# Minibinder variants against a bacterial plasmid maintenance system killer protein

Target sequence: MIQSFRSKETAKIFEGRFSRKFPRDIQQRALNKLRLIASVTQLETLKVPPSNHLEALRGDRTGQHSIRINQQWRICFIWKDGNAHDAEIIDYH

Starting binder, 63 residues: MSLLEEYEIKFRKAAKPLKERGIANEITLEALFEIMIDDVKDPKDLRELRRLFKKLIKEIMAQ

Predicted structure:
């Protein structure tokens, strides 16, 4: 499950609602990625498909993981006890 | 190997962990498929893949 969102706009996307904060062309893709994150019970399952590019983050985001929406946008989250926390769509350009 | 055959093989392989974990439902299988076809641009290919996908989801959920 996703237990919390870091941003209200990311929560809107997960609800299937349009957000003015994100490009229109990434919102369905982001929703599909969020649905996968919410469904898995083991972090390693997010390595499939490989295009997710599951990554453990470093530096100021140590303790977080990310999967890519595209070459610019990612979903970042904390993984704890089979759940995602503080999920957030982030511009990584 | 055809584009449809390639994607069917890849989709069945990617769906296996979801099925083994008991989370292979319509929502998760749809999300997986849409993620996998992100790189497909030809509208004819997309239509054929979506038709294939509807059949595959029913089959996988019935197993």
């Amino acid at each position: 499950m996703i237990q919390s969102f870091r941003s209200k706009e990311t929560a809107k996307i997960f609800e299937g609602r349009f957000s003015r904060k994100f490009p229109r062309d990434i919102q369905q893709r982001a929703l599909n990625k969020l649905r996968l994150i919410a469904s898995v019970t083991q972090l390693e399952t997010l390595k499939v498909p490989p295009s997710n590019h599951l990554e453990a983050l470093r530096g100021d985001r140590t303790g977080q993981h990310s999967i890519r929406i595209n070459q610019q946008w990612r979903i970042c989250f904390i993984w704890k006890d089979g759940n995602a926390h503080d999920a957030e769509i982030i511009d990584y350009h | 190997m055809s584009l449809l055959e390639e994607y069917e093989i890849k989709f069945r392989k990617a769906a296996k962990p979801l099925k083994e974990r008991g989370i292979a439902n319509e929502i998760t299988l749809e999300a997986l498929f849409e993620i996998m076809i992100d790189d497909v641009k030809d509208p004819k290919d997309l239509r054929e893949l979506r038709r294939l996908f509807k059949k595959l989801i029913k089959e996988i959920m019935a197993q």

The site lay along the target helix running from Arg29 to Ser39, the loop after it, and the stretch around Pro49. In the starting design, helix 2 of the binder supplied most of the packing. Toward one end of the site, binder Arg21 and Ile23 met the target loop, and at the other, binder Asp38 formed a salt bridge with target Arg29.

All structures and outcomes here were computed, and none was measured. Each mutant was made from and compared with the current lead, initially the starting design.

## 1. A31I/L32W

For A31I/L32W, the predicted binding verdict was unfavorable. In binder helix 2, Ala31 had rested on target Asn32, and Leu32 on target Pro49. Both replacements added bulk and may have crowded the interface, but the mutant had no reliable pose in which to check this.

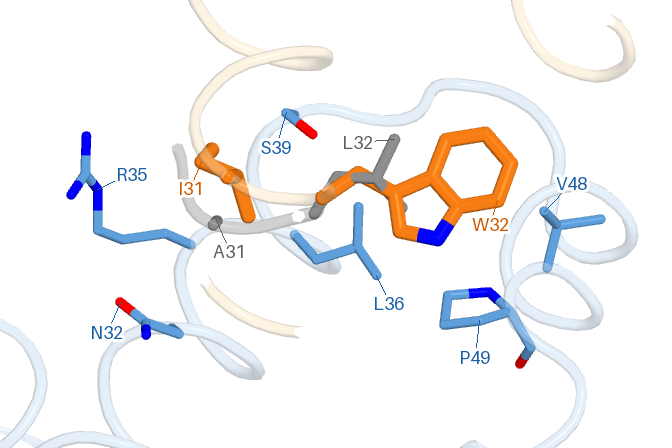
A31I/L32W, with old side chains gray, new ones orange, and target residues, including Asn32 and Pro49, blue. Each close-up shows one of several predicted models, with close polar atoms joined by dashes; the text counts only contacts that most of the models share.

## 2. A31T/I35A

Relative to the current lead, A31T/I35A was predicted to strongly disfavor complex formation. Binder Ile35, in helix 2, had lain against target Asn32, Lys33, Leu36 and Pro49. Alanine presumably left that space underfilled, although the placement was uncertain and the polar threonine may also have contributed.

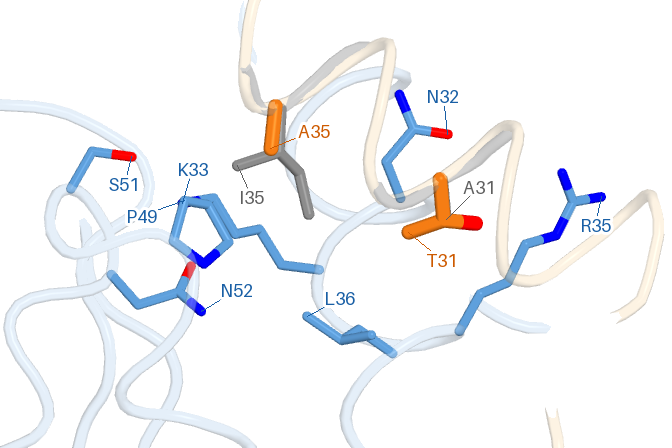
A31T/I35A laid onto the earlier pose, near target Asn32, Lys33, Leu36 and Pro49.

## 3. L32V/E34L/I35A

With L32V/E34L/I35A, the design ranked far below the current lead in predicted binding. Binder Ile35 was again cut back, alongside replacements at Leu32, which had met target Pro49, and Glu34, which had grazed target Asn32. No dependable pose emerged. The shared I35A was a plausible cause of both steep drops, but was never tested alone.

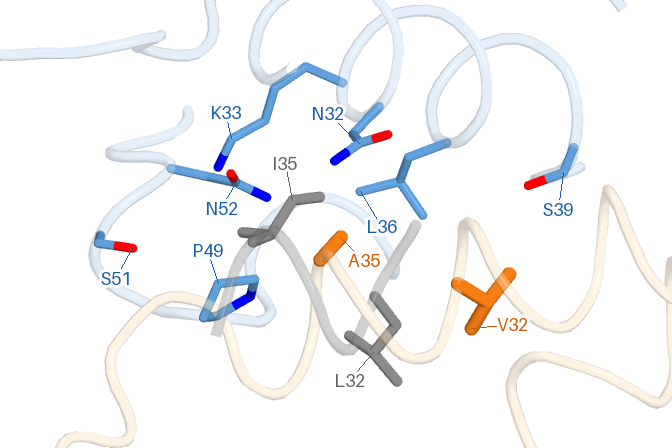
L32V and I35A beside target Lys33, Leu36 and Pro49.

## 4. I27L/L32Y/D38H

The I27L/L32Y/D38H mutant was expected to be much less able to bind. Binder Ile27 and Leu32 had touched target Arg35 and Pro49, respectively, while Asp38, in a binder loop, had paired with target Arg29. Histidine lacks the negative charge for that salt bridge, but the combined replacements and an unsettled pose left the cause open.

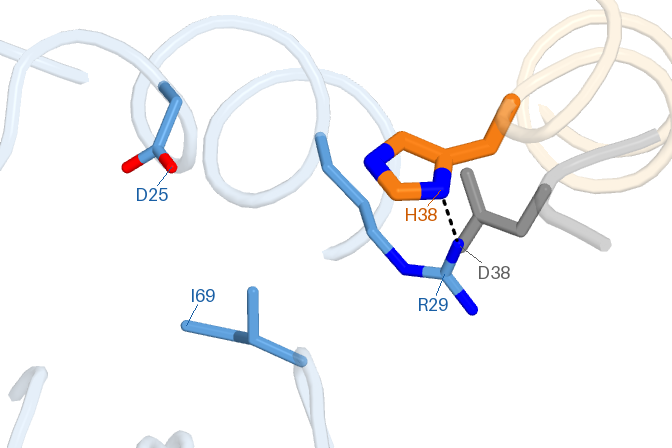
D38H with target Asp25, Arg29 and Ile69.

## 5. A31Q

Per the model, A31Q probably impaired recognition of the target severely. The methyl group of binder Ala31 had sat against target Asn32. The mutant could not be placed with confidence, but a longer side chain ending in a polar amide may have been hard to accommodate there.

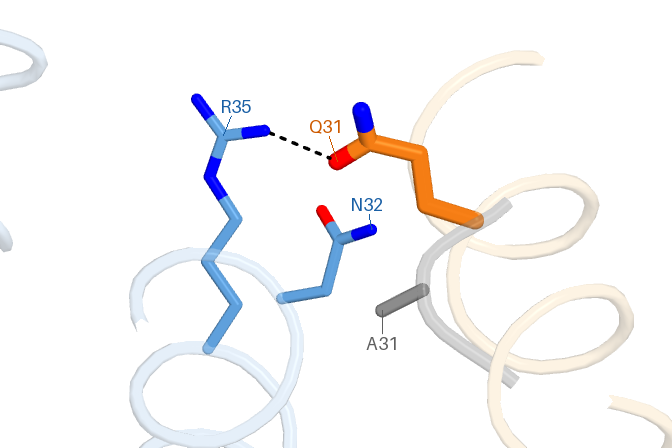
A31Q with target Asn32 and Arg35.

## 6. A31L

Predicted binding placed A31L about level with the current lead, and it was not kept. Binder Leu31 retained the contact with target Asn32 and also reached Arg35, while binder Asp38 traded its salt bridge to target Arg29 for a backbone hydrogen bond. Tolerance of leucine suggested that size alone did not explain the glutamine result.

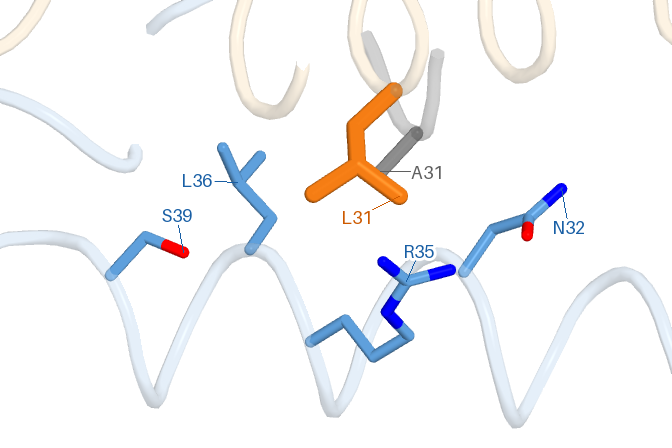
A31L among target Asn32, Arg35, Leu36 and Ser39.

## 7. E34L

For E34L, the computed binding verdict was unfavorable. The replacement swapped a charge on binder helix 2 for a hydrophobic group. Binder Glu34 had only brushed target Asn32 and the new pose was uncertain, so the contacts did not explain the loss.

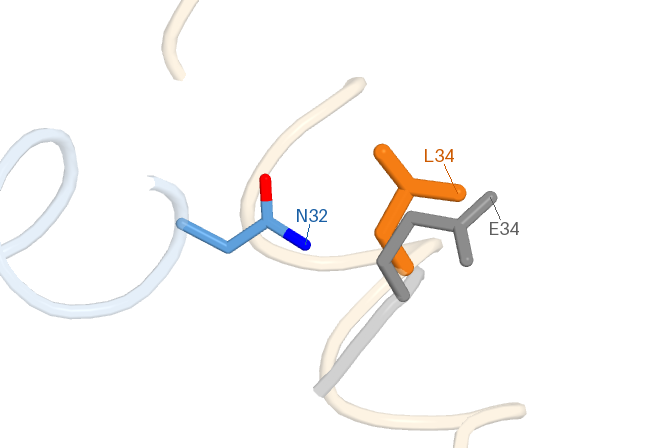
E34L next to target Asn32.

## 8. I27Q/L32Y

Relative to the current lead, I27Q/L32Y seemed in the model to disfavor complex formation. Aliphatic binder side chains facing target Arg35 and Pro49 gave way to an amide and a large phenol. Either could have disturbed the packing, though no trustworthy pose was obtained. The starting design remained the current lead.

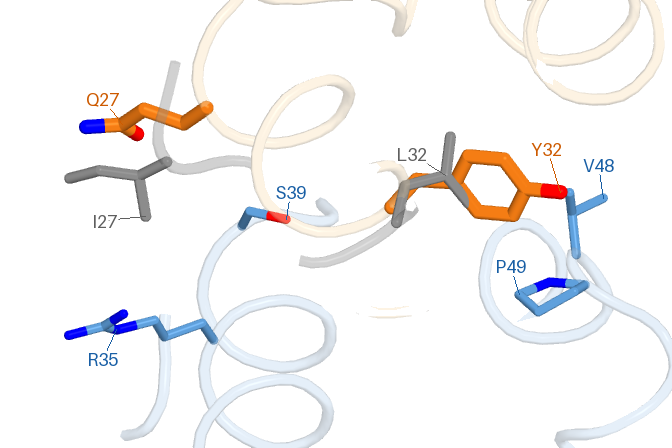
I27Q/L32Y near target Arg35, Ser39, Val48 and Pro49.

## 9. R21L/I23E

With R21L/I23E, the design ranked far above the current lead in predicted binding and took its place. Ile23, in a binder loop, had packed against target Ser39 and Val40. Glu23 lay against target Val40, Thr41, Gln42 and Thr45, hydrogen bonding to the backbone of Thr41 and Gln42 and to both threonine side chains. Backbone amides and hydroxyls are good partners for a carboxylate, which probably suited it to this spot.

In binder helix 1, Arg21 had touched and hydrogen bonded to target Gln42. Leu21 made a backbone hydrogen bond to that residue and leaned on target Glu44 and Thr45. The pose also shifted, bringing binder Pro17 and Leu18 onto target Val48, with Leu18 reaching target Thr45 too. Binder Ala31 left target Asn32, and binder Met36 left target Pro49. Neither replacement could be credited alone.

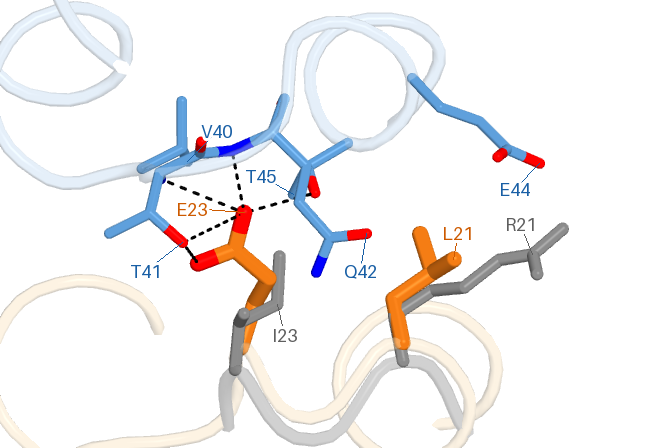
R21L/I23E, with the old binder laid onto the new pose, beside target Val40, Thr41, Gln42, Glu44 and Thr45.

## 10. E23S/A31V/D38Q

The E23S/A31V/D38Q mutant was predicted to be less able to bind. The short binder Ser23 held only target Thr45, giving up the hydrogen bonds to the target loop. Binder Val31 added target Arg35 to alanine's contact with Leu36. Neutral binder Gln38 still touched target Arg29, but the salt bridge passed to binder Asp39. The lost hydrogen bonds were one likely cost.

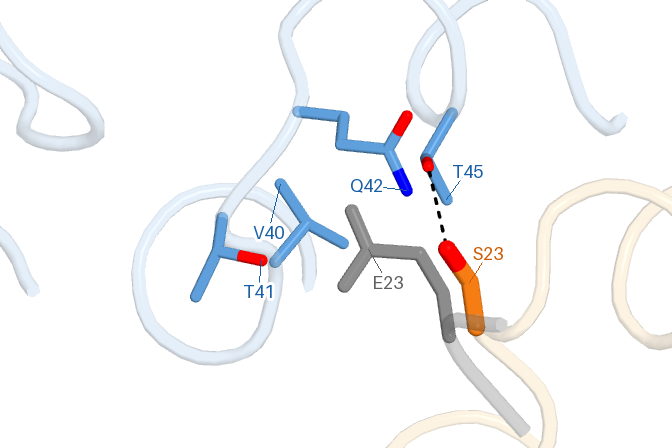
E23S with target Val40, Thr41, Gln42 and Thr45.

## 11. L32V

Per the model, L32V probably enhanced recognition of the target, and it was carried forward. Binder Leu32 had touched only target Pro49, whereas Val32 also met Leu36 and Val48. Binder Met36 regained target Pro49, while binder Leu18 lost target Thr45. The more compact side chain may have let helix 2 settle against this hydrophobic patch.

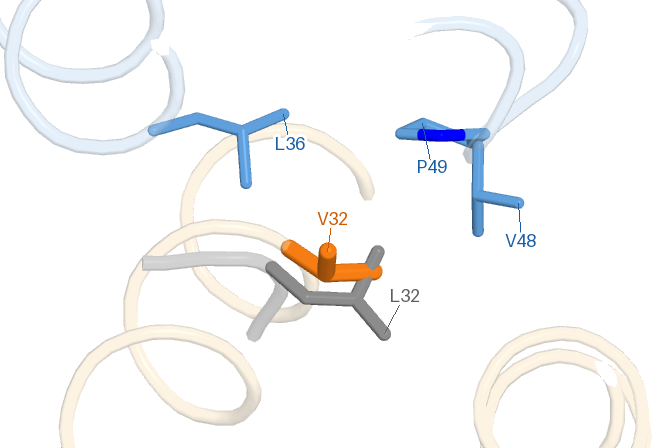
L32V with target Leu36, Val48 and Pro49.

## 12. L21P/A31L/D39N

Computed binding placed L21P/A31L/D39N far below the current lead. Binder Pro21 only skimmed target Gln42, losing leucine's hydrogen bond and its packing against target Glu44 and Thr45, perhaps because proline distorted helix 1. Binder Leu31 added target Arg35, and binder Asn39 lost aspartate's faint contact with target Arg29. Among other rearrangements, binder Pro17 left target Val48 and binder Val32 left target Leu36.

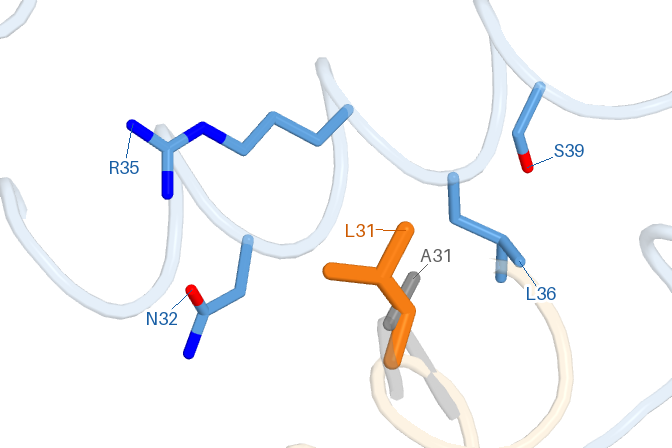
A31L beside target Asn32, Arg35, Leu36 and Ser39.

## 13. T28I/A31L/F53G

For T28I/A31L/F53G, the predicted binding verdict was favorable, and the mutant became the current lead. In binder helix 2, Thr28 had touched target Ser39, and Ile28 covered target Val40 as well. Binder Leu31 spanned target Arg35 and Leu36, where alanine had met only Leu36, although binder Val32 lost that residue. Binder position 53, in helix 3, made no lasting target contact before or after. Broader apolar packing was a plausible explanation, but the replacements were not separated.

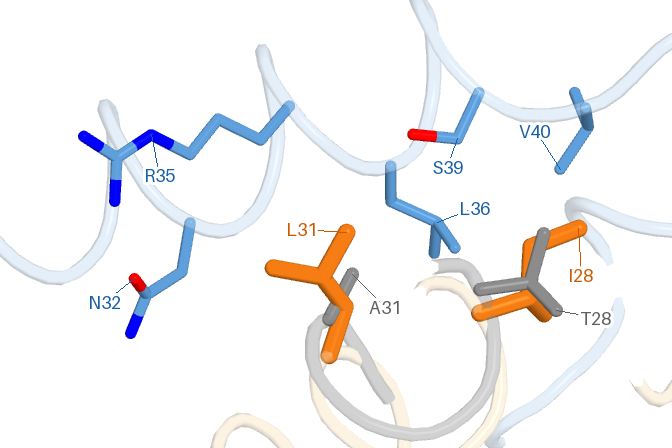
T28I and A31L with target Arg35, Leu36, Ser39 and Val40.

## 14. Y7Q/D38E

Relative to the current lead, Y7Q/D38E seemed to leave predicted complex formation about unchanged, and it was not kept. Binder Glu38 preserved aspartate's packing and salt bridge with target Arg29, which binder Asp39 now also paired with. Binder position 7, in helix 1, had no steady hold on the target with either side chain.

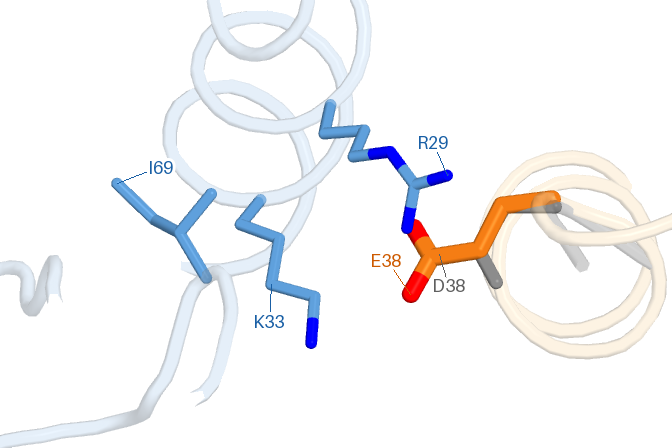
D38E with target Arg29, Lys33 and Ile69.

## 15. N25T/D38E/R50K

With N25T/D38E/R50K, the design ranked alongside the current lead in modelled binding and did not replace it. Binder Glu38 and Asp39 again formed salt bridges with target Arg29, and Glu38 added a backbone hydrogen bond, while binder Ile35 lost target Asn32. Binder positions 25, in a loop, and 50, in helix 3, stayed out of steady contact. Either acid appeared acceptable at position 38.

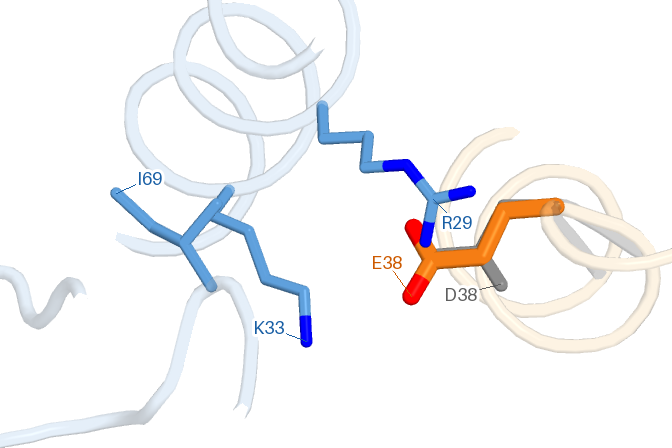
D38E near target Arg29, Lys33 and Ile69.

## 16. E23S/I35T

The E23S/I35T mutant was expected to be less able to bind, and was set aside. Binder Ser23 again reached only target Thr45. The smaller, more polar binder Thr35 kept target Pro49 but lost Asn32, Lys33 and Leu36, and binder Leu21 no longer packed against target Gln42. Either replacement could have caused the decline.

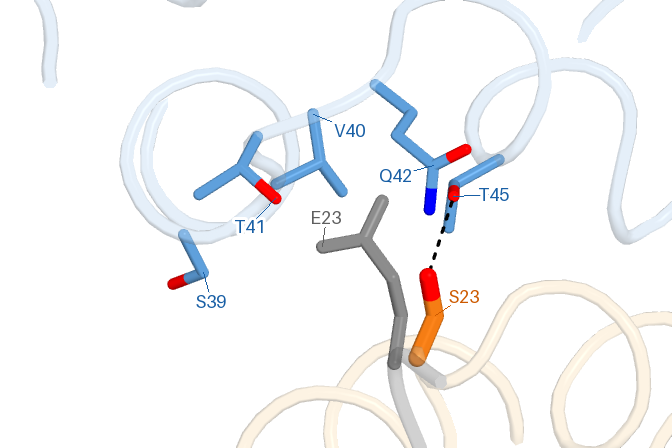
E23S beside target Val40, Thr41, Gln42 and Thr45.

## The final design and what the target favored

The best design was mutant 13, carrying R21L/I23E/T28I/A31L/L32V/F53G. It ranked far above the start in predicted binding, with a confidently modelled interface.

Final sequence: MSLLEEYEIKFRKAAKPLKELGEANEIILELVFEIMIDDVKDPKDLRELRRLGKKLIKEIMAQ

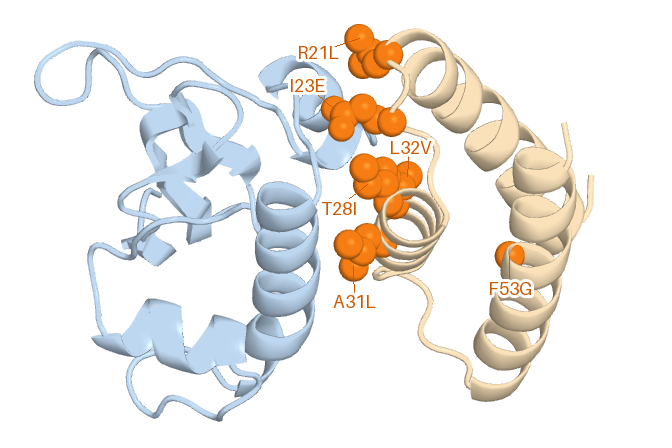
The final complex, with the target pale blue, the binder pale orange and side chains that differ from the start as orange spheres.

The predictions favored glutamate at binder position 23, long enough to hydrogen bond with target Thr41, Gln42 and Thr45, together with leucine at binder position 21. Along binder helix 2 they favored aliphatic side chains: Ile28 on target Ser39 and Val40, Leu31 on target Arg35 and Leu36, a compact Val32 on target Val48 and Pro49, and Ile35 reaching from the target helix to Pro49. Binder Pro17, Leu18 and Met36 added packing, and either acid at binder position 38 paired with target Arg29.

In the starting design, the predictions disfavored glutamine at binder position 31 and leucine at 34. Other binder residues to avoid, judged only from combined replacements, were proline at 21, serine at 23, large aromatics at 32, alanine or threonine at 35, and a non-acidic side chain at 38.